# Single changes in an antibody Fv against a Ruminobacter dehydratase

The target is 3-hydroxymyristoyl/3-hydroxydecanoyl-(acyl carrier protein) dehydratase from Ruminobacter.

Target sequence: MNLPDFGKSEVSENSLRIQARFPEKLDWFNGHFEYRKIFPGVGQLYVISRLAEKFFGINLNTDGVSFDTVKYNHMIFPETEAVISISVGNGSLSFVIADASDESMIYSQGKISFGK

Starting heavy chain (HC) and light chain (LC), each numbered sequentially: VH: EVQLLESGGGLVQPGGSLRLSCAASGFTIEDYDMSWVRQAPGKGLEWVSSIDSDIGFNYYADSVKGRFTISRDNSKNTLYLQMNSLRAEDTAVYYCARILDAFVTSEEDQDVWGQGTTVTVSS VL: QAVLTQPASLSASPGASASLTCTLRSGFNVGIRTIYWYQQKPGSPPQYLLRYSSDSDKQQGSGVPSRFSGSKDASANAGILLISGLQSEDEADYYCMIRHVLAWVFGGGTKLTVL

Backbone model:
Amino acid sequence: MNLPDFGKSEVSENSLRIQARFPEKLDWFNGHFEYRKIFPGVGQLYVISRLAEKFFGINLNTDGVSFDTVKYNHMIFPETEAVISISVGNGSLSFVIADASDESMIYSQGKISFGK
Amino acid sequence: EVQLLESGGGLVQPGGSLRLSCAASGFTIEDYDMSWVRQAPGKGLEWVSSIDSDIGFNYYADSVKGRFTISRDNSKNTLYLQMNSLRAEDTAVYYCARILDAFVTSEEDQDVWGQGTTVTVSS
Amino acid sequence: QAVLTQPASLSASPGASASLTCTLRSGFNVGIRTIYWYQQKPGSPPQYLLRYSSDSDKQQGSGVPSRFSGSKDASANAGILLISGLQSEDEADYYCMIRHVLAWVFGGGTKLTVL
């Protein structure tokens, strides 16, 4: 209910690339801006957190996790089709949410550190 | 009370088919990831398949991919495992399980396992 | 190369402590993984014991005695199940598990004998 419609994925031990469509019916679009529905930054981090848990068994909602650099470059509107990329390093996770038809268009990106 | 009850096990010849059922009570199966895990005689636990409640994908171990199909009937609150092209190495006790990932933080939600149903694949 | 490695057996005396290890293959970092632990007695299904990510992110299974606890050894790249004050009913097989590539991956199990 609170996750995009996921499509084709490419998965390894340390990386994920997955297609995602953000349908208007997602609860994240409700009540955020009176003039237009936007998929909020907290919703984007929720999506990243769920993918990290499901694909890598990494819990991003625990103490000792730091969202070091997160940038929201462009708004995600209803029915946006994106590609979500996650890379797992030693002690960190990087993500990019980009447009499916033009991956140089970055909706958001960030690095999440564990421990310390 | 949260419970899982497997059925449908039995003796089958190689190349045969069986469908396992897992009736759930005390919770709504649609809301949870559900799994099948098997244990061959004298061996350890082996994950077989899961149906994901959030992403909506069905997932299979390489050893069963293309032969087994996981499904559920939400109106009957029941999980299924359709097993085709059975082989001797599929002989095991098959457990139905609600395995919760770390993202689930409800203190009331715990992993739940059924009692198992035995599948024997033998000529 | 197995993803999770557990010793096949371990023996300890009643009242002592047992430290069961679950070592992750190189390429995995135990520090960022949640390690799940299950107990299985002969003729019974597995029973959930606990999960451990960190001291601030862990869960004890319902009805599981506090003498069961989880931890990690980062230098060994391993999850640890500690059982203190061993009792005869603790004799069982113990499995660790992680989530990887949407799958649930089990270790080979450790048979704990209480002598």

Every structure and effect described here comes from computational prediction rather than measurement.

## 1. I to G at LC position 32

This variant changes I to G at LC position 32, and predicted affinity increases relative to the starting design. In CDR-L1, the isoleucine rests against target I58 and F114. Glycine gives up that packing but forms a main-chain hydrogen bond with target N59, suggesting that removing the side chain lets the loop approach more closely. The variant becomes the reference, the best design so far, on which the next change is made.

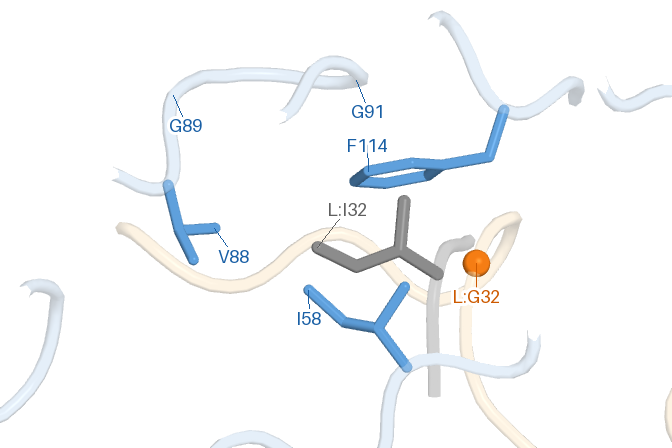
I to G at LC position 32, with the old side chain in gray, the new residue in orange and target I58, V88, G89, G91 and F114 in blue. In every panel, a dashed line is a polar contact in that particular model; the description keeps to bonds found in a majority of the models.

## 2. L to V at LC position 102

Introduced into the reference, L to V at LC position 102 does not appreciably alter predicted binding. Both CDR-L3 residues lie against target F55, and valine adds a main-chain hydrogen bond with target K54. The full length of leucine appears unnecessary for this contact. The reference is unchanged.

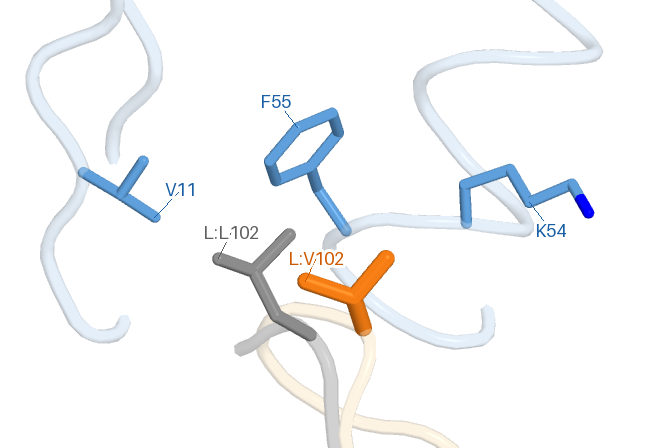
L to V at LC position 102, beside target V11, K54 and F55.

## 3. D to I at HC position 54

If D is changed to I at HC position 54, binding is expected to be compromised. The CDR-H2 aspartate forms salt bridges with target R50 and K54 and touches target L3. Isoleucine retains only the L3 contact. HC D101 gains a salt bridge to target K54, but this apparently cannot replace the lost charge pairing, and the aspartate stays.

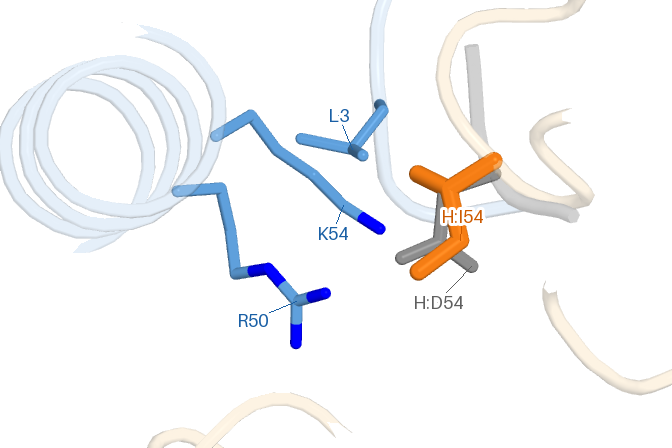
D to I at HC position 54, beside target L3, R50 and K54.

## 4. R to W at LC position 99

As for R to W at LC position 99, the Fv ends up with weaker predicted binding. The CDR-L3 arginine lies against target K54 despite their like charges. Tryptophan removes that repulsion and hydrogen-bonds to the backbone of target E53 and K54, but HC F57 loses contact with target F6, and LC H100 with target E13. The bulky ring may displace its neighbours. The change is not retained.

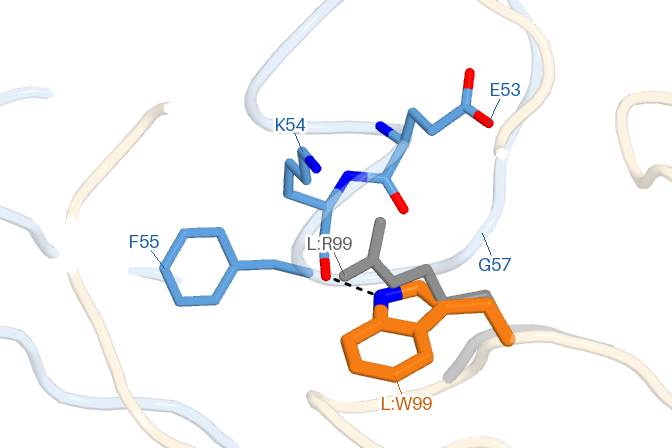
R to W at LC position 99, with target E53, K54, F55 and G57.

## 5. D to Y at HC position 54

As a result of changing D to Y at HC position 54, predicted affinity decreases. Tyrosine reaches target M1, L3 and F6 and hydrogen-bonds to the backbone of target L3 and P4. However, this position's salt bridges to target R50 and K54 disappear, as does some packing by HC F57, A102 and F103. Two different neutral residues now fall short, which suggests that the charge matters. The reference keeps aspartate.

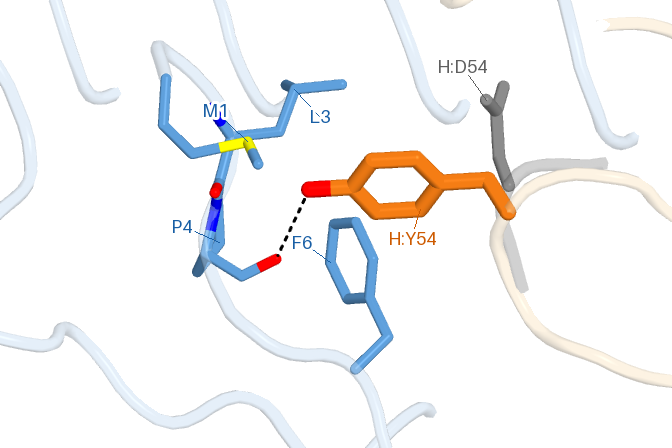
D to Y at HC position 54, with the old binder laid onto the new pose, near target M1, L3, P4 and F6.

## 6. R to Y at LC position 99

With R to Y at LC position 99, modelled binding goes down. Tyrosine packs against target E53, K54 and G57 but lacks arginine's main-chain hydrogen bond with G57. HC F57 again leaves target F6, and LC F28 leaves target E13. As with tryptophan, a rigid ring seems to be accommodated at the expense of other contacts, and the reference stands.

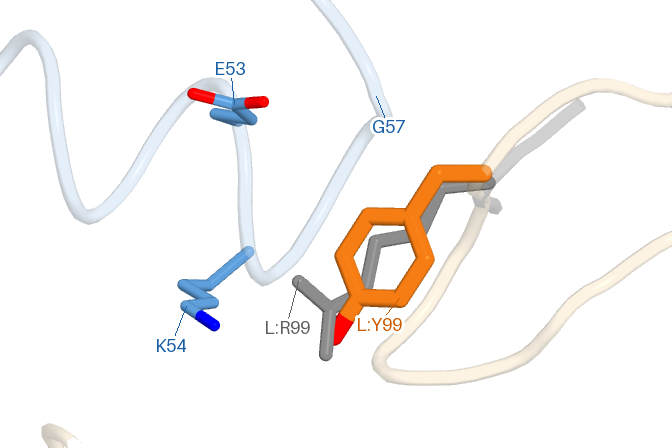
R to Y at LC position 99, with target E53, K54 and G57.

## 7. T to Y at LC position 34

This variant changes T to Y at LC position 34, and predicted affinity falls relative to the reference. The CDR-L1 threonine only grazes target G57 and N59, whereas tyrosine hydrogen-bonds to both and packs against N59. Further contacts appear elsewhere, so the contacts do not explain the decline. Threonine is kept.

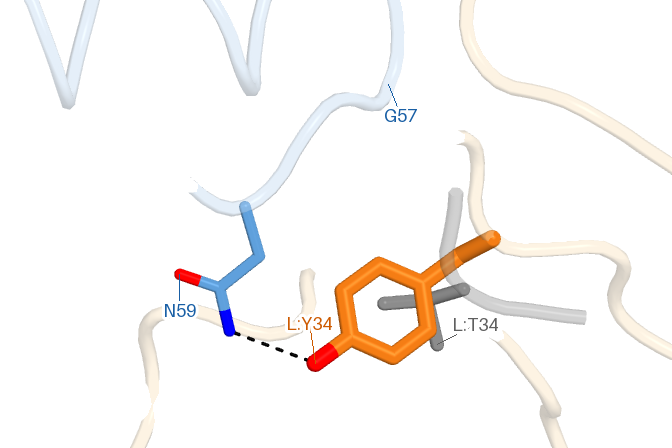
T to Y at LC position 34, beside target G57 and N59.

## 8. D to K at HC position 33

Swapped into the reference, D to K at HC position 33 severely impairs predicted binding. The CDR-H1 aspartate forms a salt bridge with target K54. The lysine variant cannot be placed reliably on the target, so its contacts are unknown. A plausible cause is that charge reversal turns attraction to K54 into repulsion. The change is discarded.

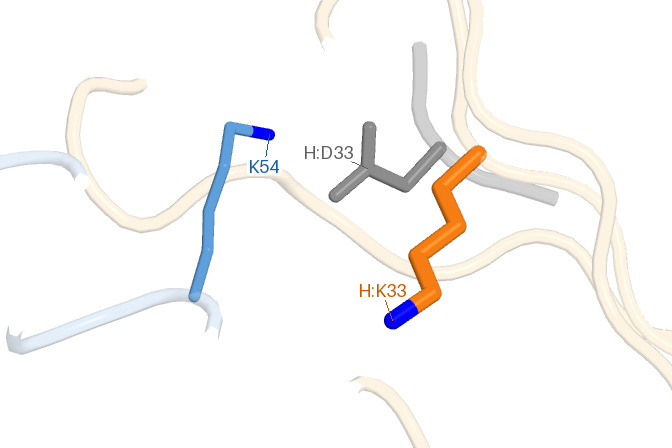
D to K at HC position 33, with target K54.

## 9. L to A at LC position 102

If L is changed to A at LC position 102, binding is expected to improve. Alanine preserves leucine's contact with target F55 and adds a main-chain hydrogen bond to it. A methyl group may let the backbone settle in a way that the larger leucine and valine do not. HC D101 also gains a salt bridge to target K54, although lower-ranked variants share that feature. This variant becomes the reference.

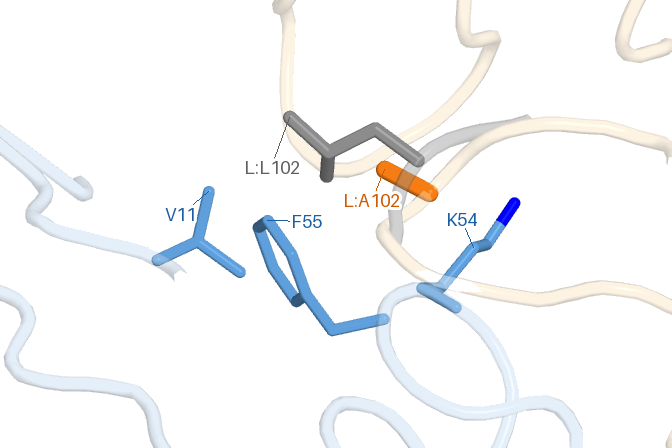
L to A at LC position 102, beside target V11, K54 and F55.

## 10. R to K at LC position 99

As for R to K at LC position 99, the Fv ends up binding better in the prediction. Lysine keeps a hydrogen bond to the backbone of target K54, packs against target F56 and G57, and no longer holds its charge close to that of K54. Hydrogen bonds shift nearby: HC A102 and LC G27 gain them with target N59 and N14, respectively, while LC G32, R33 and S53 lose others. A slender, flexible side chain seems to fit better than a guanidinium group or an aromatic ring. The change is carried forward.

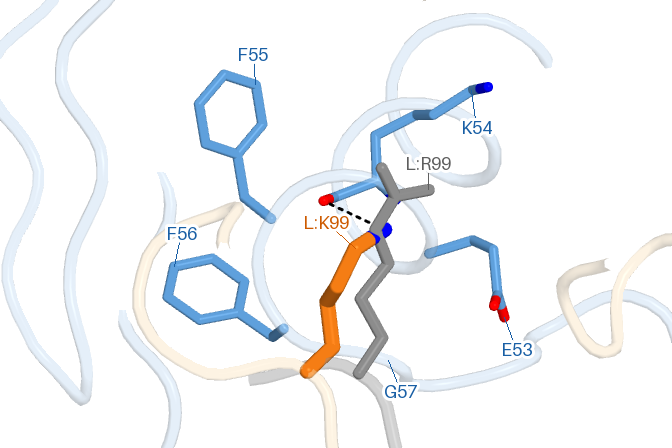
R to K at LC position 99, with target E53 through G57.

## 11. F to L at LC position 28

As a result of changing F to L at LC position 28, computed affinity increases. Both CDR-L1 residues rest on target E13. Elsewhere, LC V101 gains a main-chain hydrogen bond with target F55, while HC A102 loses its bond to target E53 and LC K99 its packing on target F56. These exchanges give no clear explanation, though leucine may fit the site more easily. The variant becomes the reference.

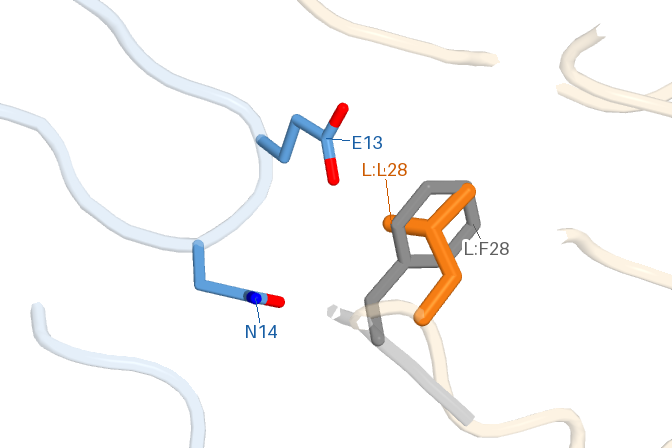
F to L at LC position 28, beside target E13 and N14.

## 12. L to G at LC position 28

With L to G at LC position 28, predicted binding goes down. Glycine replaces the packing against target E13 with a backbone hydrogen bond. LC R25 loses its salt bridge to that glutamate, and LC G27 its hydrogen bond to target N14. Despite some gains by the HC, the result suggests that a side chain here braces this stretch of CDR-L1. Leucine remains.

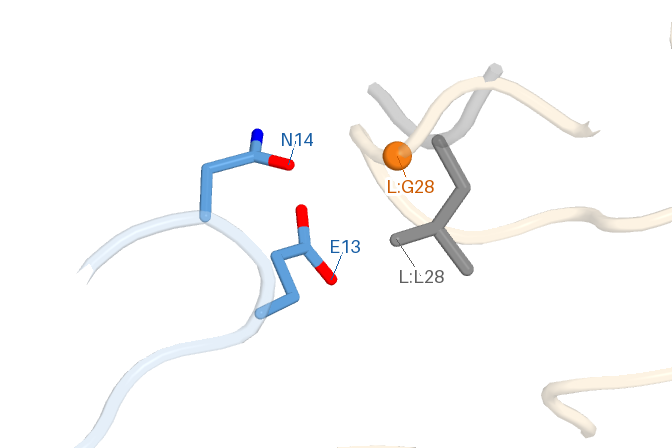
L to G at LC position 28, beside target E13 and N14.

## 13. G to A at LC position 32

This variant changes G to A at LC position 32, and modelled affinity decreases relative to the reference. Glycine now only skims the target around I58, N59 and F114. Alanine packs against F114 and forms a main-chain hydrogen bond with N59, but HC A102 loses its bond to target N59, and LC R33 its bond to target E13. Taken with isoleucine, this suggests that even a small side chain disturbs the surrounding fit. Glycine is kept.

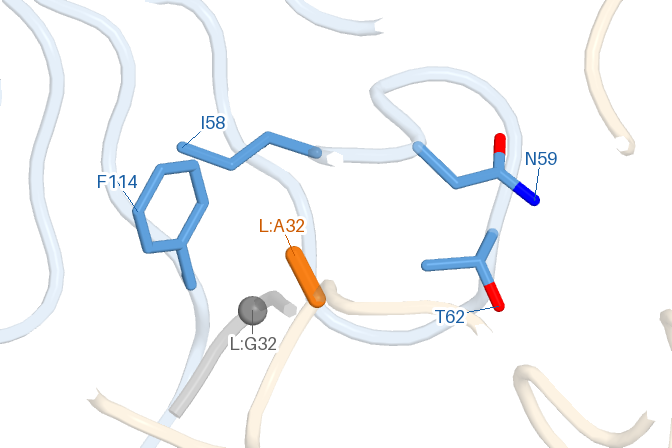
G to A at LC position 32, with target I58, N59, T62 and F114.

## 14. G to D at LC position 31

Placed in the reference, G to D at LC position 31 leaves predicted binding essentially unaltered. Glycine makes only glancing contact with target F114, G115 and K116, as aspartate does with target G91 and F114. No salt bridge to K116 forms, and the position appears peripheral. The reference is unchanged.

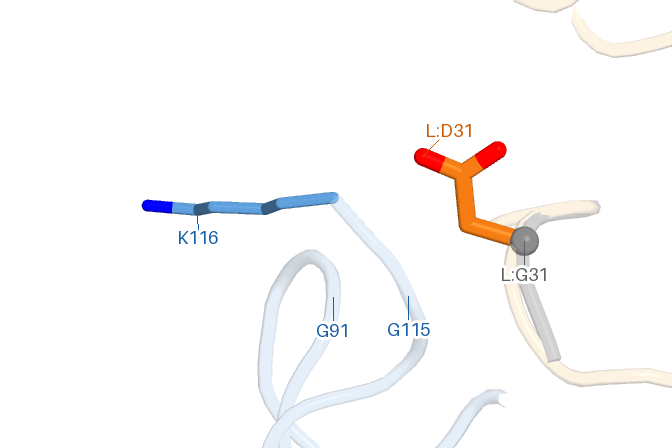
G to D at LC position 31, near target G91, G115 and K116.

## 15. S to H at LC position 56

If S is changed to H at LC position 56, binding is expected to stay about the same. Both CDR-L2 residues hydrogen-bond to target T62 through their backbone. Histidine trades serine's hydrogen bond to the backbone of target D63 for packing against that residue, apparently an even exchange. The reference keeps serine.

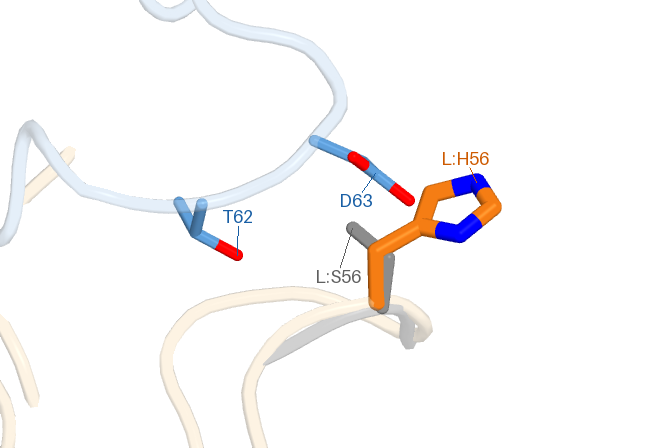
S to H at LC position 56, beside target T62 and D63.

## The final design and what the target favors

The best design is variant 11, which carries I to G at position 32, L to A at position 102, R to K at position 99 and F to L at position 28, all in the LC. Its predicted binding is far better than that of the starting design, and its interface is modelled with confidence.

Final sequences: VH: EVQLLESGGGLVQPGGSLRLSCAASGFTIEDYDMSWVRQAPGKGLEWVSSIDSDIGFNYYADSVKGRFTISRDNSKNTLYLQMNSLRAEDTAVYYCARILDAFVTSEEDQDVWGQGTTVTVSS VL: QAVLTQPASLSASPGASASLTCTLRSGLNVGGRTIYWYQQKPGSPPQYLLRYSSDSDKQQGSGVPSRFSGSKDASANAGILLISGLQSEDEADYYCMIKHVAAWVFGGGTKLTVL

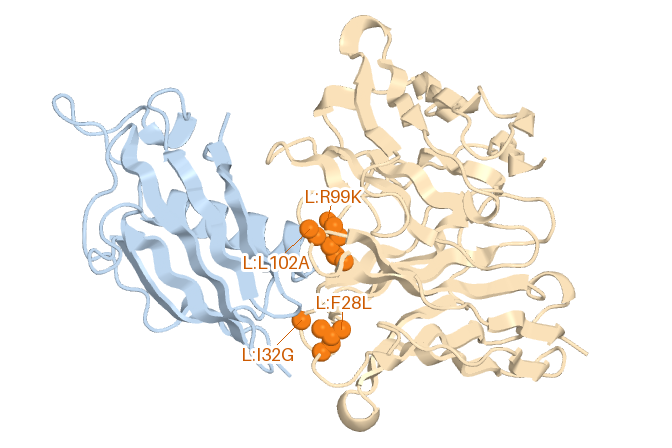
The final complex, with the target in pale blue, the binder in pale orange and side chains that differ from the start as orange spheres.

The predictions favor an acidic HC surface facing target R50 and K54, supplied by HC D33, D52, D54 and D101. Neutral replacements at HC position 54 weaken predicted binding, and charge reversal at HC position 33 weakens it greatly. Around these charges, HC I55 and F57 cover target F6, and HC F103 lies along the helix bearing target Y46, although no variant tests these hydrophobic residues.

In the LC, the predictions favor side chains that appear to leave room for backbone hydrogen bonds along target K54 to N59: glycine at position 32, threonine at 34, lysine at 99 and alanine at 102. Against target E13, LC position 28 does better with leucine than with phenylalanine or glycine, while LC positions 31 and 56 tolerate the changes tried. The predictions argue against aromatic rings at LC positions 34 and 99 and added bulk at LC position 32, even where these create new local contacts.